Side-chain swaps in a nanobody against a Carnobacteriaceae HTH cro/C1-type domain-containing protein

Target, the HTH cro/C1-type domain-containing protein: MCELANMRKAIGYTQTDMAKEFGISLQAYYRKEKGYTPFTDSEKVIFKNLVIKVFPSATIDSIFFAENAKKYKEV

Starting nanobody, numbered sequentially along the chain: QVQLVESGGGLVQAGGSLRLSCAASGYTSSIRNIGWFRQAPGKEREGVAAMVLDGSATLYADSVKGRFTISRDKGKNTVYLQMDSLKPEDTATYYCAANLYSSRGRFYNQWGQGTQVTVSS

Structure prediction before any mutation:
Amino acid sequence: MCELANMRKAIGYTQTDMAKEFGISLQAYYRKEKGYTPFTDSEKVIFKNLVIKVFPSATIDSIFFAENAKKYKEV
Amino acid sequence: QVQLVESGGGLVQAGGSLRLSCAASGYTSSIRNIGWFRQAPGKEREGVAAMVLDGSATLYADSVKGRFTISRDKGKNTVYLQMDSLKPEDTATYYCAANLYSSRGRFYNQWGQGTQVTVSS
Repeated sequence: MCELANMRKAIGYTQTDMAKEFGISLQAYYRKEKGYTPFTDSEKVIFKNLVIKVFPSATIDSIFFAENAKKYKEV
Repeated sequence: QVQLVESGGGLVQAGGSLRLSCAASGYTSSIRNIGWFRQAPGKEREGVAAMVLDGSATLYADSVKGRFTISRDKGKNTVYLQMDSLKPEDTATYYCAANLYSSRGRFYNQWGQGTQVTVSS
């Protein structure tokens, strides 16, 4: 959801930059980030590997499945 | 070219607060993001907080959520990190860094010299 877009922006990547990293079109990336189509497992790994260069403790769980986990941990 | 200067570091007791400043000068219209990073001796540098200067996004490392707040002066090229409830493990050199529009959106590539924060137990 918008948490993924916030992470992308925070590490300094545009949607075009991410599309290049994924090897897909900008429109295809846009649809994934908006939640219309899913990220593949390899795309999640690529995304995580970019995020950890800025936030080394990030995991696929904290990036892609964090809404439920963050809800319980942020208390 | 953009220059970044951190200030506000110092020695503080656990539970205390500090406010760091990152003053940007030069071609500051090229700045997309400002982030705060920290590095303790023998550890990897890590992102602490980041903001897009247009206000569209902020992000915090999990270790500092609820304790640190990144903010910006309206109309100034200064970004702040308010650090509350400080812990000894927050001890590090703190850097501000910028991502520029001209860098095609990749990684932070403009860095300040750093300011030391030491939290005593």

All structures and binding effects here were predicted from computer models, and none was measured.

Step 1. Y108R lowered the predicted affinity. In the binder's CDR3 loop, Y108 had made a hydrogen bond to the backbone of target A10. With arginine there, the complex could not be modelled reliably. A flexible, charged chain was probably a poor substitute for a flat ring beside this small nonpolar residue. The starting design remained the template, the best design so far and the basis for the next swap.

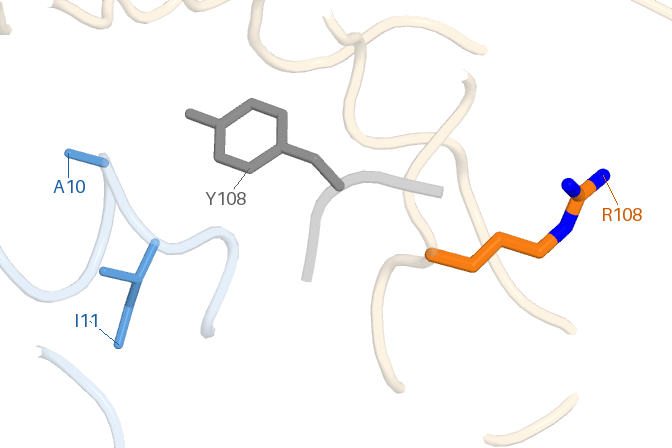
Y108R near target A10 and I11, with the variant laid onto the earlier pose; in the close-ups, the old side chain is gray, the new one orange and target residues blue. The close-ups each come from a single predicted structure, whose polar contacts are dashed; the text follows the consensus of the predictions, so the two can differ.

Step 2. G105I left the predicted affinity about the same. G105, in CDR3, had only grazed target G12, Y13 and D17, and isoleucine made no lasting contact. The added hydrophobic bulk apparently found nothing to bury itself against, and the template was unchanged.

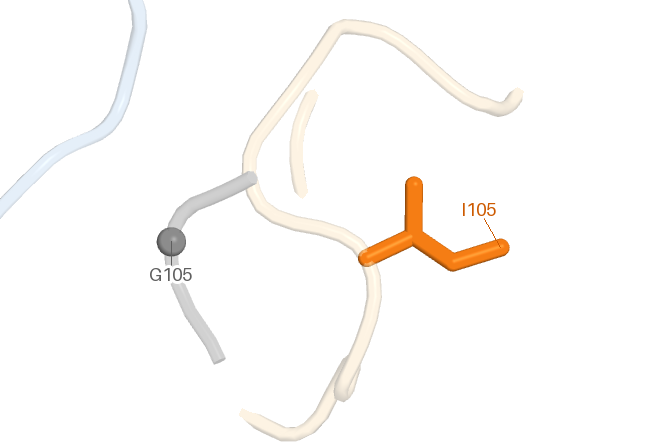
G105I, with the old binder laid onto the new pose and no target residue close enough to draw.

Step 3. With V52T+N99M+R106K+F107L, predicted affinity was higher. In CDR2, T52 lay against target K9, as valine had. In CDR3, N99 had just reached target G12, whereas the longer, nonpolar M99 packed against I11 and G12. R106 had skimmed target G12 and Y13, while K106 rested on Y13 and formed a salt bridge with D17. L107, however, gave up the phenylalanine's contacts with target Y13, L50 and K53. The new packing and charge pairing plausibly outweighed that loss, though no single swap could be credited. All four entered the template.

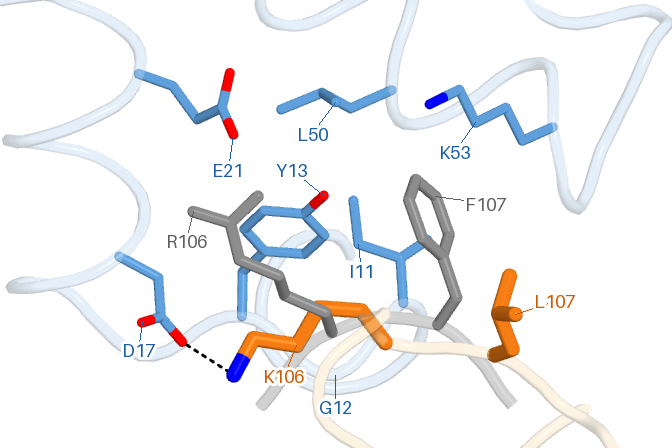
R106K and F107L among target residues including Y13, D17, L50 and K53.

Step 4. R32F+A50Q+S56T+A57G made the predicted affinity much lower. R32, in CDR1, had hydrogen-bonded to the backbone of target G12. In CDR2, A57 had packed against target N6 and K9, with S56 at the edge of the same patch and A50 lightly touching A10 and F55. The variant had no dependable pose. Glutamine may have crowded a nonpolar spot, and glycine removed a packing methyl group, but these effects could not be separated. The swaps were dropped.

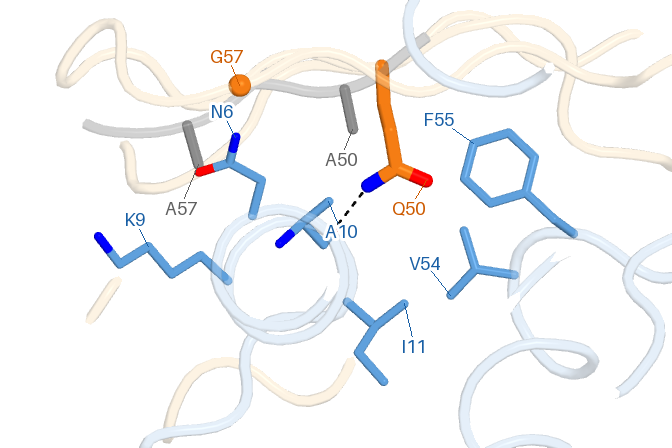
A50Q and A57G near target N6, K9, A10 and F55.

Step 5. Predicted affinity was much lower after Y108I. In this template, binder Y108 lay against target V54 as well as bonding to the A10 backbone. Isoleucine gave no reliable binding geometry. Being hydrophobic was evidently not enough, perhaps because a short, branched side chain could not cover the surface that the ring had. Tyrosine stayed.

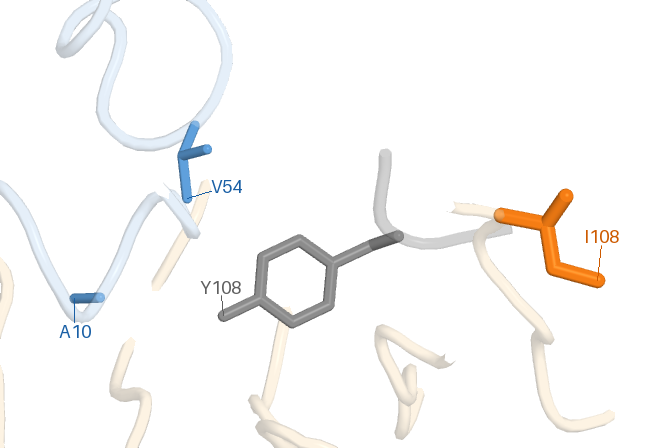
Y108I beside target A10 and V54, with the variant laid onto the earlier pose.

Step 6. R32S+G105R+N109D gave a higher predicted affinity. Serine in CDR1 lost the hydrogen bond from R32 to the backbone of target G12, and the CDR3 positions 105 and 109 made no stable contact before or after. The contacts therefore did not explain the gain, though they showed that the R32 bond was dispensable in this combination. This variant became the template.

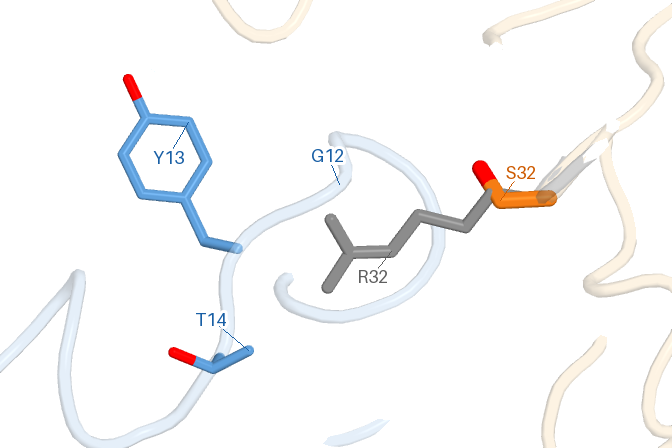
R32S near target G12, Y13 and T14.

Step 7. For N33Q+T52H+M99N, the predicted affinity came out much lower. N33, in CDR1, had hydrogen-bonded to the backbone of target K9 and A10, and glutamine, one carbon longer, kept only the bond to K9. H52 lost the threonine's packing on K9, and N99 merely brushed target I11 and G12, where methionine had packed. Framework E44 also lost contact with target P56. These losses probably added up, and the template was kept.

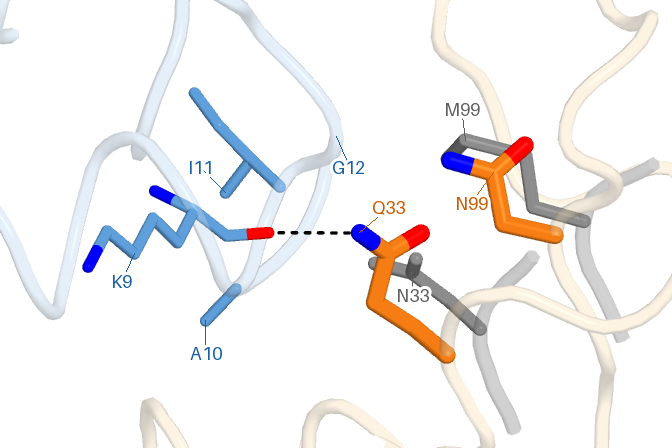
N33Q and M99N along target K9, A10, I11 and G12.

Step 8. N33K+S56N+A57P+Y108L led to a much lower predicted affinity, and the model settled on no clear arrangement. The swaps replaced the N33 amide that had bonded to target K9 and A10, and the Y108 ring beside A10 and V54. They also altered the CDR2 residues facing target N6 and K9, where proline would restrict the backbone. Step 5 suggested that losing the ring could have been enough by itself. None was retained.

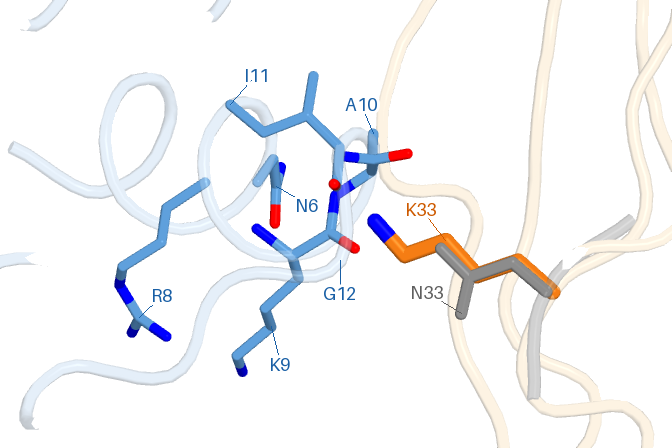
N33K near target K9, A10 and G12, with the variant laid onto the earlier pose.

Step 9. Y108K sent the predicted affinity much lower. The tyrosine's contacts with target A10 and V54 gave way to an uncertain pose. Lysine can donate hydrogen bonds, but it has no ring, and burying its charge against nonpolar residues would be costly. The result echoed arginine in step 1, and the template stood.

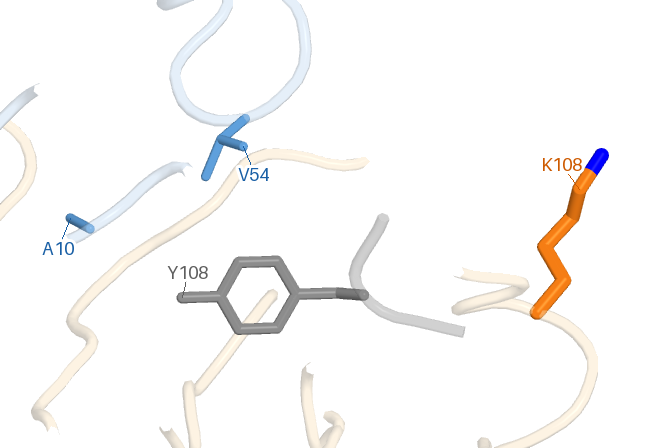
Y108K beside target A10 and V54, with the variant laid onto the earlier pose.

Step 10. Predicted affinity fell much lower with A50K+S56G+L59I, all in CDR2. L59 had packed against target M7, A10 and F55, while A50 had lightly touched A10 and S56 had grazed N6 and K9. No trustworthy complex emerged. Lysine may have been too long and charged for position 50, and isoleucine branches closer to the backbone than leucine, which could have spoiled the fit. The set was discarded.

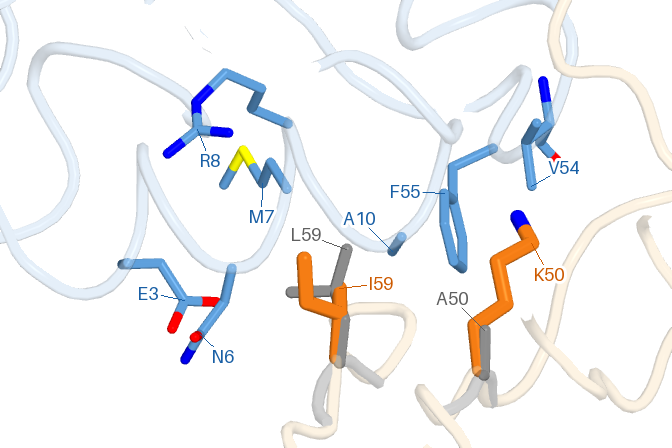
L59I and A50K near target M7, A10, V54 and F55, with the variant laid onto the earlier pose.

Step 11. L53D+M99L+K106R made no real difference to the predicted affinity. Position 53, in CDR2, had no regular target contact with either side chain. L99 kept the methionine's packing on target G12 but not on I11. R106 preserved the Y13 contact and D17 salt bridge and added a hydrogen bond to the G12 backbone, while framework K65 lost a salt bridge with target E3. Small gains and losses may have cancelled, and either long, positive side chain seemed able to serve at 106. The template did not change.

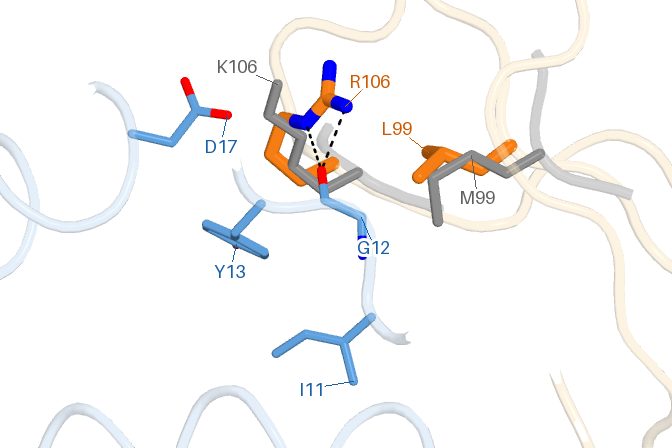
K106R and M99L near target I11, G12, Y13 and D17.

Step 12. T58K+M99R+K106T resulted in a much lower predicted affinity. Position 58, in CDR2, stayed in marginal contact with target N6. R99 packed on target G12 and bonded to its backbone, but lacked the I11 contact. The short, neutral T106 lost both the packing on target Y13 and the salt bridge with D17. Framework E44 and K65 also parted from target P56 and E3, respectively. Given step 11, the loss at 106 was a likely contributor, though it was not isolated. The swaps were set aside.

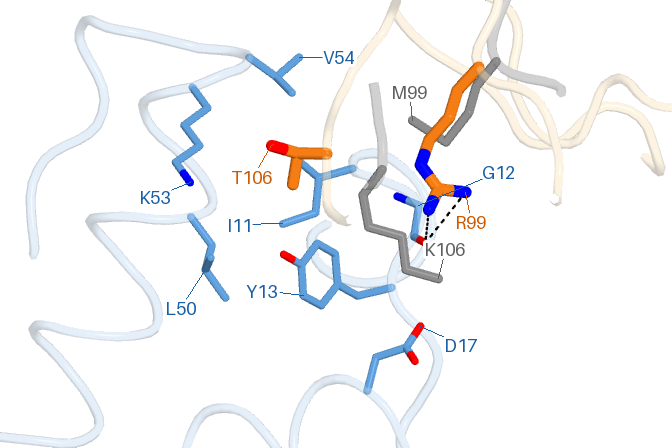
K106T and M99R near target I11, G12, Y13 and D17.

Step 13. With N33W+T52Y+L59W+K106H, predicted affinity was much lower, and the binder could not be placed with confidence. Large rings replaced N33 at the target's K9 and A10 backbone, T52 against K9, and L59 against M7, A10 and F55. They may simply have been too big for these sites. Histidine, shorter than lysine and mostly neutral, was also a poor candidate to pair with target D17. The template was retained.

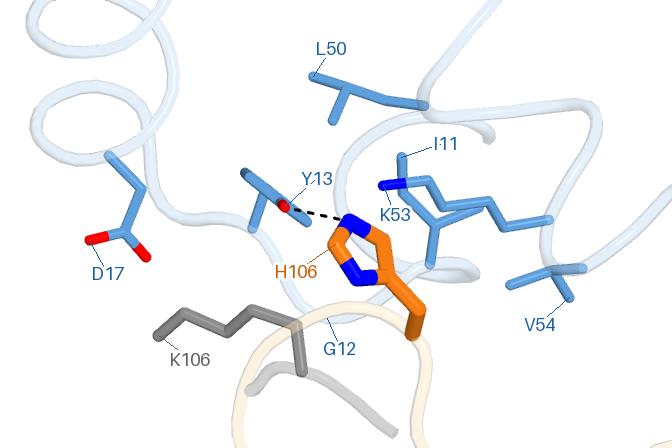
K106H near target residues including G12, Y13 and D17.

Step 14. N33K+L59P+Y108D produced a much lower predicted affinity. The swaps removed the amide bonded to target K9 and A10, the leucine against M7, A10 and F55, and the ring against V54. No convincing pose remained. Proline could have distorted the binder's strand, and aspartate brought charge to a nonpolar site, so several causes were plausible. Nothing was carried forward.

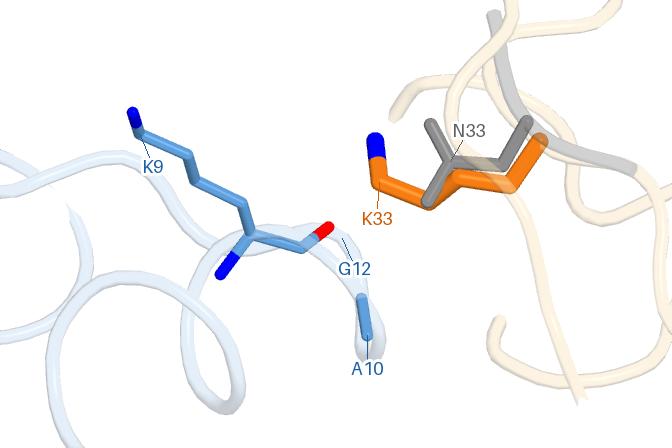
N33K beside target K9, A10 and G12.

Step 15. Y108F made the predicted affinity much higher. Removing only the hydroxyl ended the hydrogen bond to target A10 but kept the ring against V54. In CDR2, A57 gained packing on target A10, and T58 formed a backbone hydrogen bond to N6. Binder K65 lost its salt bridge with target E3, and M99 its packing on I11. The hydroxyl may have been costly to bury, or may have kept the binder from settling closer. Since arginine, isoleucine and lysine had each fared worse than tyrosine, the ring appeared to be what mattered here. F108 joined the template.

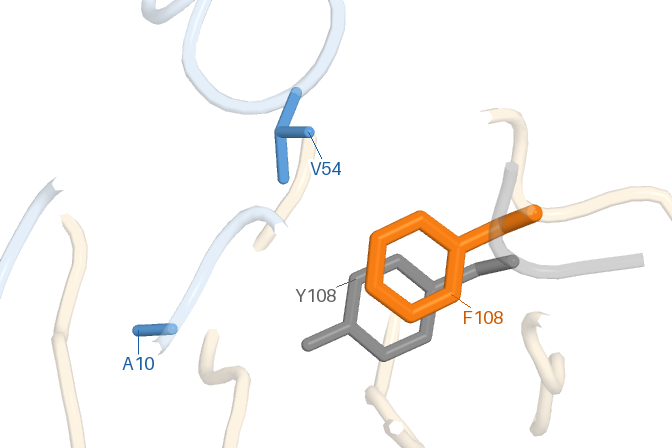
Y108F beside target A10 and V54.

Step 16. Predicted affinity was much lower for A50P+S56G+L59P+K106P. In this template, A50 had packed on target F55, L59 on M7, A10 and F55, and K106 on Y13 and D17, while S56 had only grazed K9. The variant yielded no reliable complex. Proline lacks a backbone NH and limits the chain's shape, so it may have disrupted the binder itself, besides removing the charge that paired with D17. The swaps were not kept.

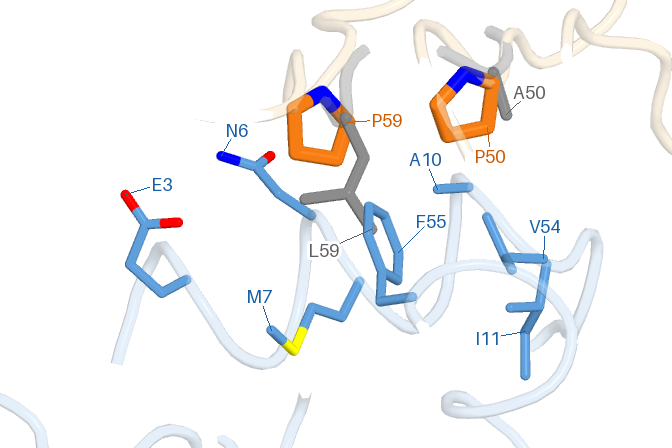
L59P and A50P near target M7, A10, V54 and F55.

Step 17. After S103N, the predicted affinity was essentially unchanged. This CDR3 position made no persistent target contact as either serine or asparagine. Exchanging small polar side chains away from the contact surface would be expected to matter little, and the template kept serine.

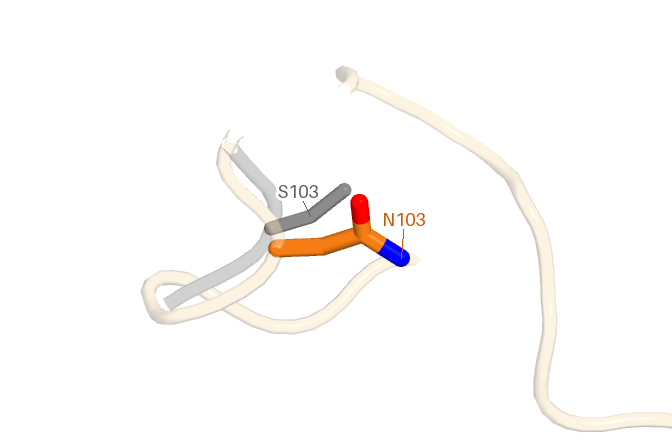
S103N, with no target residue close enough to draw.

Step 18. A57L+M99A+K106L left the predicted affinity much lower, with no well-defined pose. A57 had fitted against target N6, K9 and A10, where leucine may have been too bulky. Alanine shortened the side chain at 99 that had packed on target G12, and leucine at 106 could not form the salt bridge with D17. Any of these might have contributed, and the template stayed as it was.

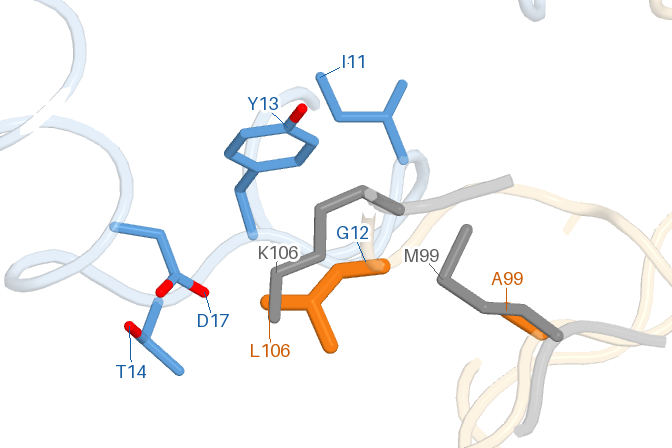
K106L and M99A near target G12, Y13 and D17.

The best design overall came from step 15 and carried R32S+V52T+N99M+G105R+R106K+F107L+Y108F+N109D. Its modelled interface was confident, and its predicted affinity was much higher than that of the starting design.

Final sequence: QVQLVESGGGLVQAGGSLRLSCAASGYTSSISNIGWFRQAPGKEREGVAAMTLDGSATLYADSVKGRFTISRDKGKNTVYLQMDSLKPEDTATYYCAAMLYSSRRKLFDQWGQGTQVTVSS

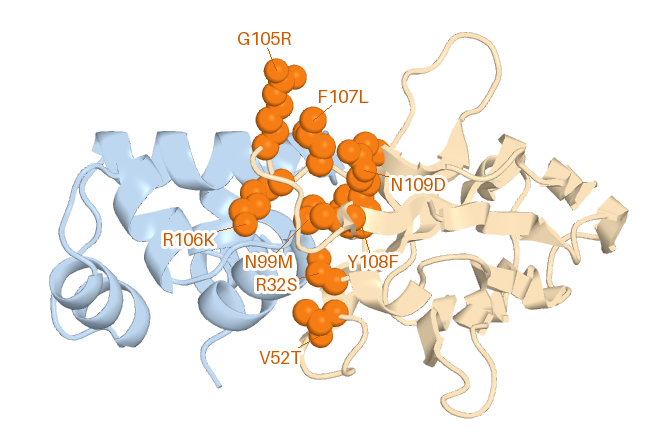
The whole final complex, with the target pale blue, the binder pale orange and the side chains that differ from the start as orange spheres.

The predictions favored a binder that covered the target's N6 to G12 stretch and its V54, F55 and P56 patch. The clearest preference, resting on single swaps, was for an aromatic ring at binder position 108 against target V54, with phenylalanine ahead of tyrosine.

Evidence from combined swaps was less direct. It favored a long, positive side chain at binder 106 for target Y13 and D17, methionine or leucine at 99 against G12, and asparagine at 33 for the K9 and A10 backbone. In CDR2, it pointed to leucine at 59 against target M7, A10 and F55, with compact residues at 50, 52 and 57. Framework F37, E44, E46, G47 and A61 also met the target's V54 to P56 patch, but were never varied.

The predictions argued against charged or aliphatic residues at 108 and, more tentatively, against bulk or proline at the close CDR2 contacts, longer residues at 33, and loss of the positive charge at 106.